The target was an acyltransferase from Actinomycetes, possibly a single domain of it.

Target sequence: MSSLVRPGVIFRDRKVSIGSGSTVNYRCIFDNRVGVEVGNSVGIGIGVVFLNTDHNTDDPASRAGKSIWGPISVGDGAFIGSGSTILPGVSIGEGCVIGAGAVVTKDCLPHGLYAGTPAKRIRDLPLPSADTERALNVG

Starting nanobody, numbered sequentially along the chain: EVQLVESGGGLVQPGGSLRLSCAASGGTSSSNNMGWFRQAPGKEREFVAAIFLRSGFAAYADSVKGRFTISADNSKNTAYLQMNSLKPEDTAVYYCAKKGDNSFRDWGQGTLVTVSS

Folding the sequences together gives this model.
Amino acid sequence: MSSLVRPGVIFRDRKVSIGSGSTVNYRCIFDNRVGVEVGNSVGIGIGVVFLNTDHNTDDPASRAGKSIWGPISVGDGAFIGSGSTILPGVSIGEGCVIGAGAVVTKDCLPHGLYAGTPAKRIRDLPLPSADTERALNVG
Amino acid sequence: EVQLVESGGGLVQPGGSLRLSCAASGGTSSSNNMGWFRQAPGKEREFVAAIFLRSGFAAYADSVKGRFTISADNSKNTAYLQMNSLKPEDTAVYYCAKKGDNSFRDWGQGTLVTVSS
């Protein structure tokens, strides 16, 4: 199954990987200067922004200082709600759900619902059936 | 806390090859992303390559695509940059970087690559 990219998506660069069965909805923006990796079966809502760059802010005379680069990874099966912003360097674990309008500032551990600005883990989500089958098959 | 040590730089003629290594130690590894940047005299530091270990996806700057190959050995916590068909414009100090909590914040001291006849 191929991936689907809806109209109006902006890629600032070609440094993007989108896995099979994934959908990037309308008007997402990829600031993908150092890479954005999207896994398989990922749903990305309308108008999601992925940022690879930020600035050092230590100098009060010039808060937009030296560039900071951070790659982004989105694990298999994740769902990113419309209007969310993913900051540089964030890894979103497999099976995560990111609530609409969230600002994700830190890594998200797998199978969690994260929401808010800044996003926090709200609750655990059900574990995948493969983990259940794997546990039963092993023993 | 992560310590990065680059090696493999040197003087090489145009068309030559070099292999850079970056050994990482220390810190808590939650990152599977490593990268290479370079800075030529009088220029800003620029992205060269990054590797995403989960999928094997490698991203390259347009200026090096097809000539450079990034790879990693997770068992040795080491990233490599194979540089082939080197050109004078590749002359720069090359820096290894590893993703910390939110960004490529952990940098090595750099290794000088000089390409000249």

All structures and outcomes here were computed rather than measured, with each design judged at its predicted interface.

Trial 1 changed the binder's A to N at position 59 (CDR2) and N to A at position 102 (CDR3). A59 had rested against target K15, and N102 had shared a backbone hydrogen bond with target G89. I'd call the pair a heavy loser for predicted binding, so the starting design remained the parent. No reliable pose emerged. Asparagine may have crowded K15, but either mutation could have been responsible.

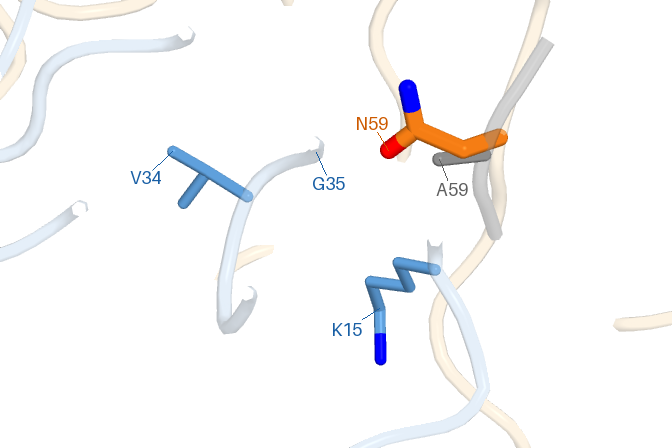
A to N at position 59 on the parent's pose, near target K15, V34 and G35, with the old side chain gray, the new one orange and the target blue. Each close-up shows one of several predicted models, with close polar atoms joined by dashes; a bond that most other predictions lack is treated as absent in the text.

Trial 2 changed R to L at position 54 (CDR2), where arginine had formed salt bridges with target E37 and D76. The variant was predicted to engage the target far less strongly than the parent did, and was dropped. It could not be placed with confidence. Leucine cannot pair with carboxylates, which may have been part of the cost.

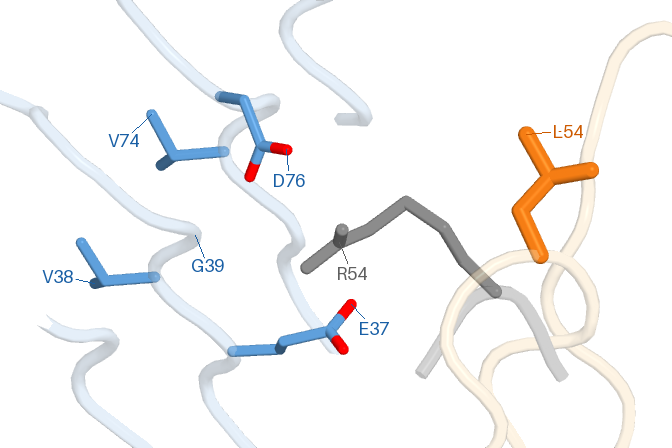
R to L at position 54, near target E37 and D76.

Trial 3 changed S to Y at position 55 (CDR2) and D to S at position 101 (CDR3). S55 had hydrogen-bonded to target E37 through both side chain and backbone, while D101 had only grazed target G89 and D107. The mutations made the modelled binder much less sticky and were discarded. The pose became uncertain. Tyrosine perhaps could not reproduce serine's short reach to E37, though its effect was not isolated.

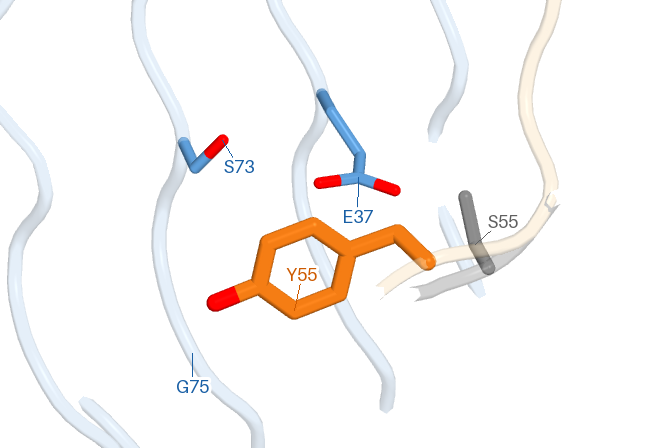
S to Y at position 55 on the parent's pose, near target E37, S73 and G75.

Trial 4 changed S to T at position 30 (CDR1) and A to G at position 50 (CDR2). The old residues had brushed target D107 and V34, respectively. Predicted binding against the parent was about equivalent, and the parent stayed. Neither new residue held a contact. Binder F52 gained packing on target V36, I72 and S73, while S55 lost its backbone bond to target E37, changes that may have offset each other.

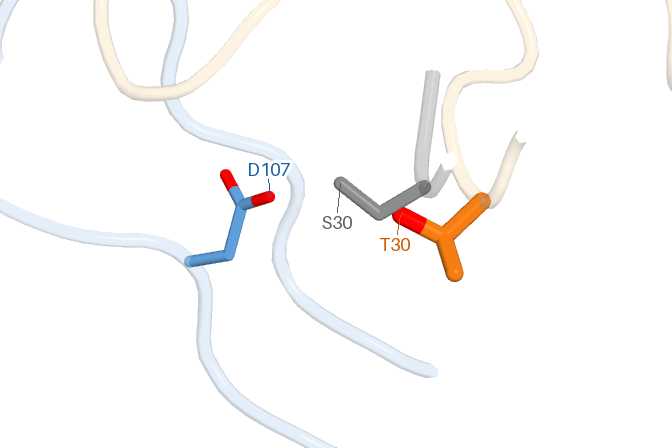
S to T at position 30, near target D107.

Trial 5 changed R to M at position 54 and K to Y at position 99 (CDR3). R54 had paired with target E37 and D76. K99 had lain against target P71, G89 and V90, bonded to the G89 backbone and formed a salt bridge with D107. With these mutations, the predicted association seemed to deteriorate, and neither was kept. M54 made no lasting contact, and Y99 packed on target G70, P71 and G89. Binder F104 gained contact with target I68 but lost its backbone bond to W69. The new packing probably could not repay the loss of two positive charges facing acidic residues.

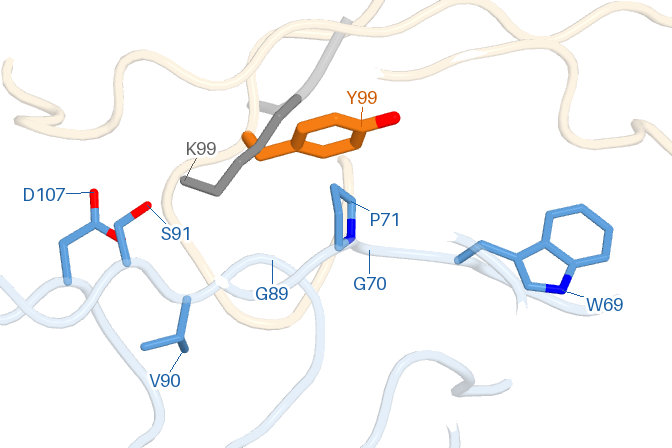
K to Y at position 99, near target G70, P71, G89 and D107.

Trial 6 changed F to W at position 57 (CDR2), where phenylalanine had covered target K15, V16 and S17. I'd call this mutation a winner for predicted binding, and the variant became the parent. W57 kept those contacts and reached target G35 and E37 as well. Binder K99 gained a hydrogen bond to target S91, and N102 one to the backbone of target T105. The larger indole ring likely helped by spanning more of the neighbouring strands.

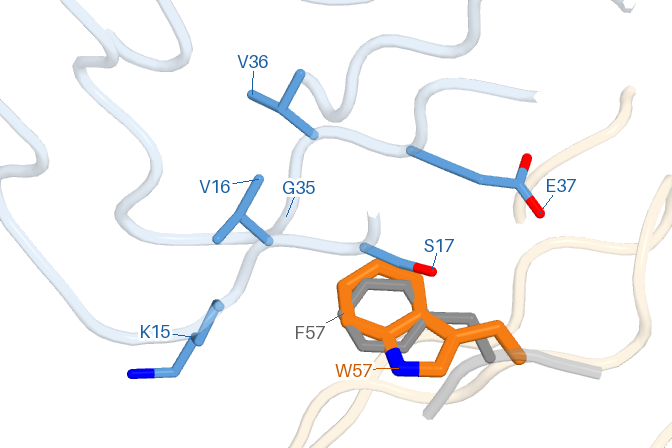
F to W at position 57, near target K15, V16, S17, G35 and E37.

Trial 7 changed F to L at position 104 and R to S at position 105, both in CDR3. F104 had packed on target P71 and shared a backbone bond with W69, while R105 had skimmed target I68. The modelled variant engaged the target more strongly than the parent did, and replaced it. Neither new residue kept a steady contact, but the pose shifted. Binder N32 now bonded to target E37, N33 bonded to the target P71 backbone, and A50 packed on P71. Lost were binder W57's contact with target G35, D62's salt bridge to target R14 and K99's bond to target G89. The smaller side chains may have let CDR1 settle closer, though neither mutation could be credited alone.

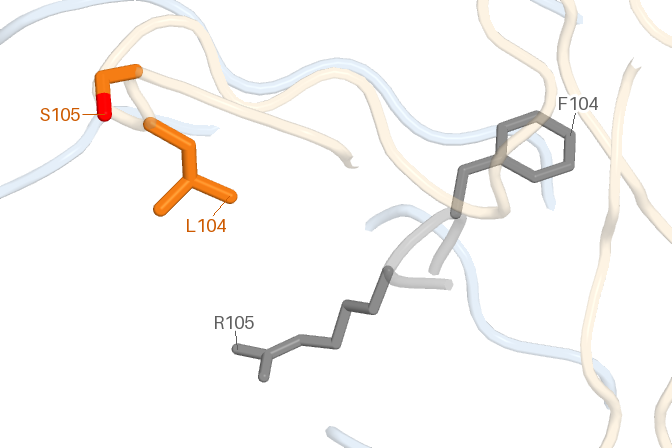
F to L at position 104 and R to S at position 105, with the earlier binder laid onto the new pose and no target residue near enough to draw.

Trial 8 changed M to P at position 34 (CDR1) and F to W at position 52 (CDR2). M34 had made no regular contact, whereas F52 had sat against target G35, E37, P71 and S73. Together they left the binder far less sticky in the prediction and were set aside. No dependable pose was found. Tryptophan may have been too large here, or proline may have distorted the binder's backbone.

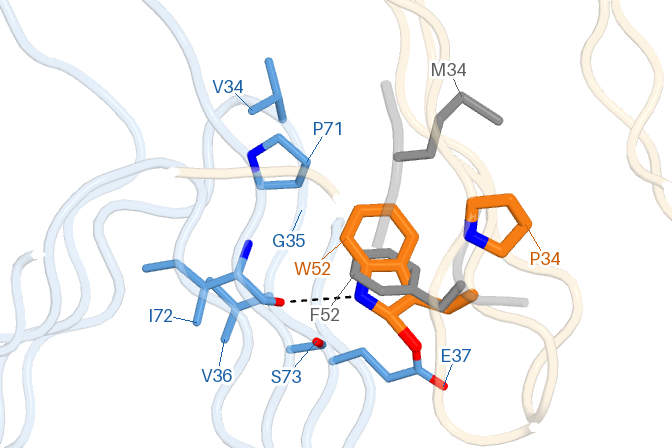
F to W at position 52 and M to P at position 34, near target G35, E37, P71 and S73.

Trial 9 changed T to F at position 28 and N to Q at position 32, both in CDR1. T28 had stayed off the target, while N32 had bonded to target E37 and packed on S73. Against the parent, computed binding was roughly equivalent, so the parent stood. F28 found no partner, Q32 only grazed target S73 and S91, and binder N33 lost its bond to target P71. The contacts did not explain why these losses cost so little.

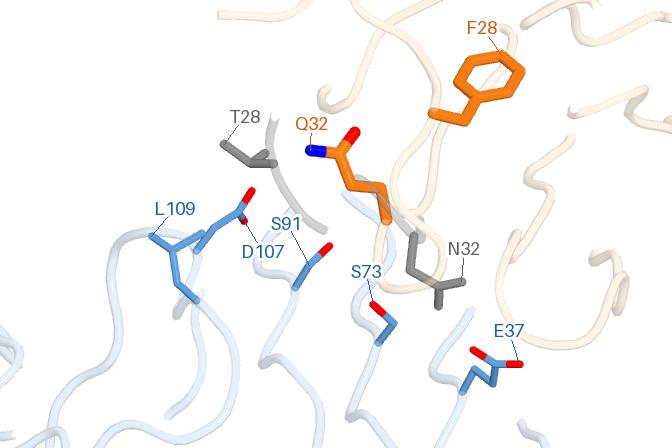
N to Q at position 32 and T to F at position 28, near target E37, S73 and S91.

Trial 10 revisited R to L at position 54, where the current parent's arginine merely brushed target G75. The predicted association seemed to deteriorate sharply, and the mutation was again dropped. L54 held no contact. Binder N32 lost its bond to target E37, A50 its packing on target P71, and F52 its packing on target S73. Salt bridges could not explain this result, so arginine may also have supported the loop's shape or attracted the acidic surface from a distance.

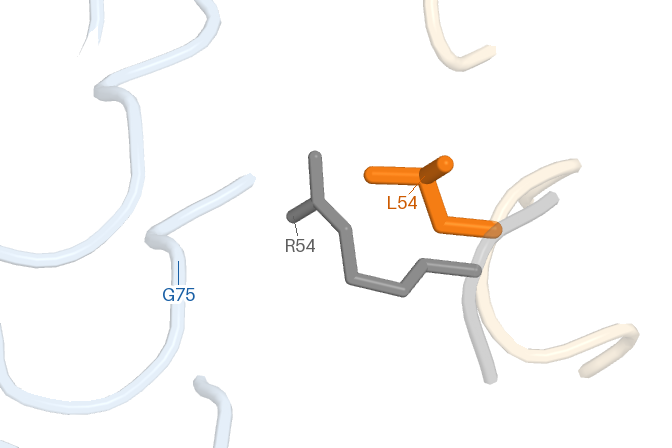
R to L at position 54, near target G75.

Trial 11 changed A to K at position 50, where alanine had packed on target P71. I'd call it a loser for predicted binding by a wide margin, and it was not kept. The model gave no trustworthy pose. A long, charged side chain probably did not fit a spot where glycine had been tolerated in the earlier pose.

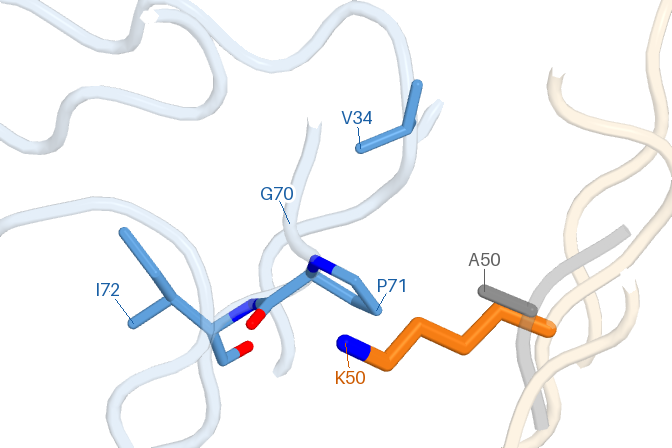
A to K at position 50 on the parent's pose, near target V34, G70 and P71.

Trial 12 changed the binder's G to Y at position 35 (CDR1) and F to E at position 52. That glycine had no stable contact, while F52 had packed on target G35, E37, P71 and S73. The variant was expected to engage the target far less strongly than the parent did, and was discarded. Its placement was unresolved. Glutamate would have replaced a ring with a negative charge beside target E37, and tyrosine may have added crowding.

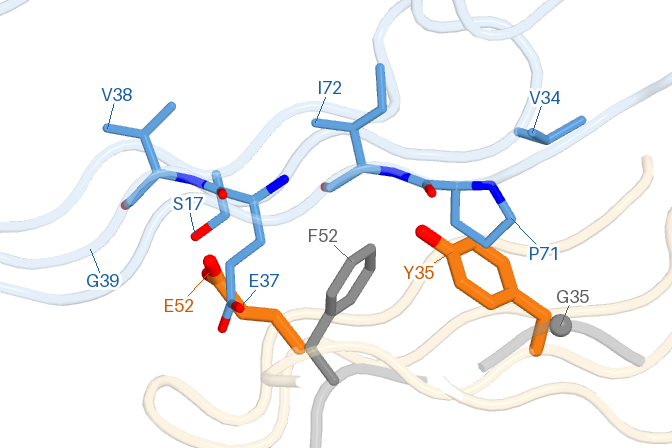
F to E at position 52 and G to Y at position 35 on the parent's pose, near target V34, E37 and P71.

Trial 13 changed only F to G at position 52, removing the ring from the same four target residues. This rendered the modelled binder much less sticky, and the parent was retained. No convincing pose remained. With the tryptophan and glutamate variants, this suggested that the site depended on a ring of about phenylalanine's size.

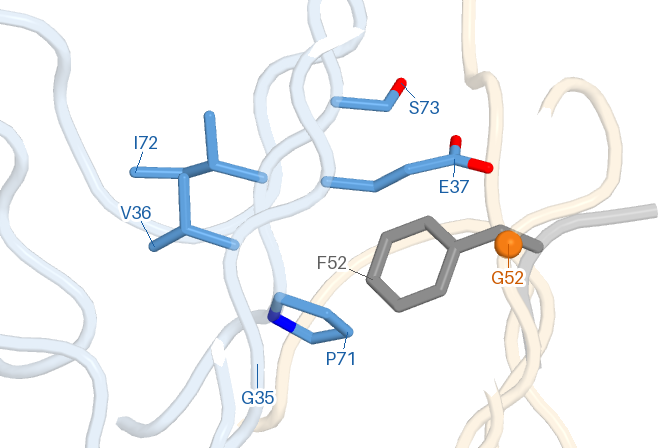
F to G at position 52 on the parent's pose, near target G35, E37, P71 and S73.

Trial 14 changed N to I at position 33 (CDR1) and S to G at position 55. N33 had packed on target P71 and bonded to its backbone and to S73, while S55 had bonded to target E37. Compared with the parent, predicted binding was weaker, and neither mutation was carried forward. In a different pose, I33 lay against target E37 and P71, and G55 held no contact. Neither could make side-chain hydrogen bonds, a likely cost that could not be divided between them.

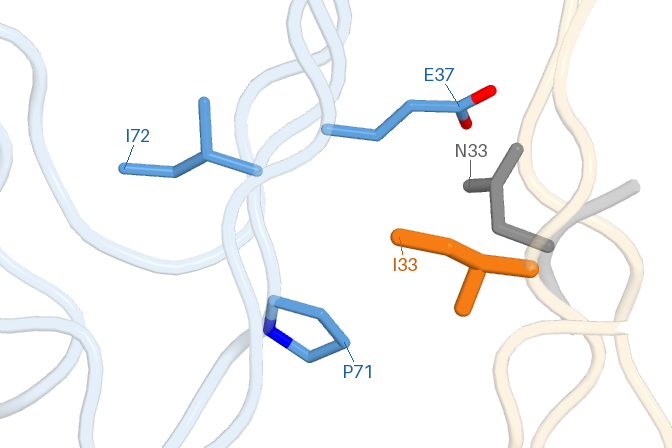
N to I at position 33, near target E37, P71 and I72, with the earlier binder laid onto the new pose.

Trial 15 changed N to H at position 33, again replacing the asparagine that had bonded to target P71 and S73. With this mutation, the predicted association seemed to improve, and it was kept. H33 packed on target P71 and G89 and bonded to both backbones, giving up the bond to S73. Binder S31 gained a backbone bond to target D107, while A50 left target P71. Histidine probably suited the site because its flat, polar ring could bridge two target loops.

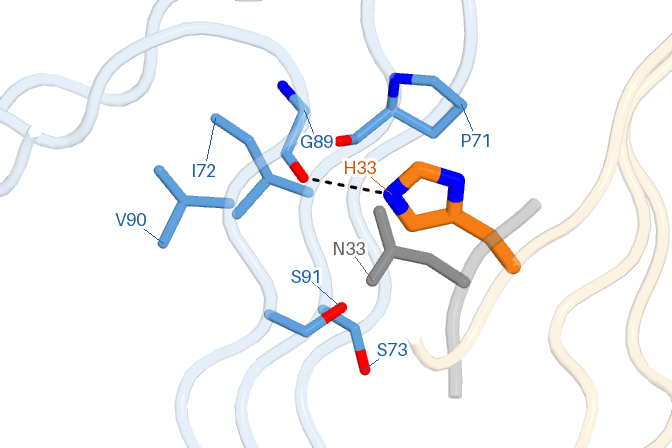
N to H at position 33, near target P71, S73 and G89.

That variant was the best overall, with a confidently modelled interface and far better predicted binding than the start. It carried N to H at position 33, F to W at position 57, F to L at position 104 and R to S at position 105.

Final sequence: EVQLVESGGGLVQPGGSLRLSCAASGGTSSSNHMGWFRQAPGKEREFVAAIFLRSGWAAYADSVKGRFTISADNSKNTAYLQMNSLKPEDTAVYYCAKKGDNSLSDWGQGTLVTVSS

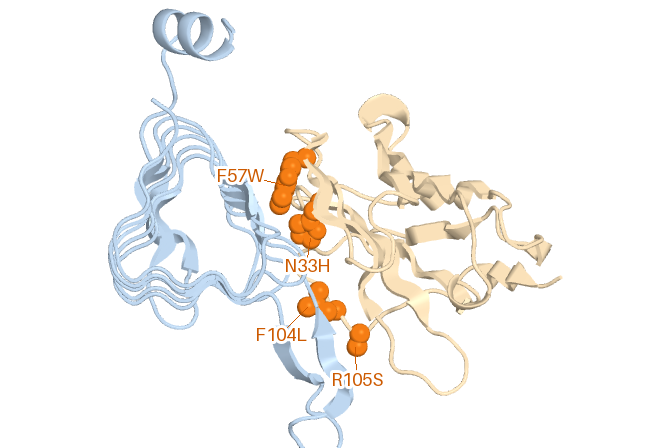
The final complex, with the target pale blue, the binder pale orange and the changed side chains as orange spheres.

Overall, the predictions favored an aromatic CDR2, with phenylalanine at binder position 52 against target G35, E37, P71 and S73, and tryptophan at 57 across target K15 to S17. They favored a polar ring at binder position 33 for the backbones of target P71 and G89. Small polar residues surrounded this core, with binder N32 and S55 bonding to target E37, and binder S30 and S31 to target D107. Binder framework residues F37 and F47 added packing, the first on target W69 and the second on K15 and V34.

The predictions also favored arginine at binder position 54, even without a close partner, a small residue at 50, and leucine with serine at 104 and 105. They argued against removing the ring at 52, or putting leucine at 54 or lysine at 50. Less certainly, because these mutations came in pairs, they disfavored tryptophan or glutamate at 52, a larger residue at 59, and the loss of short hydrogen-bonding side chains at 33 and 55.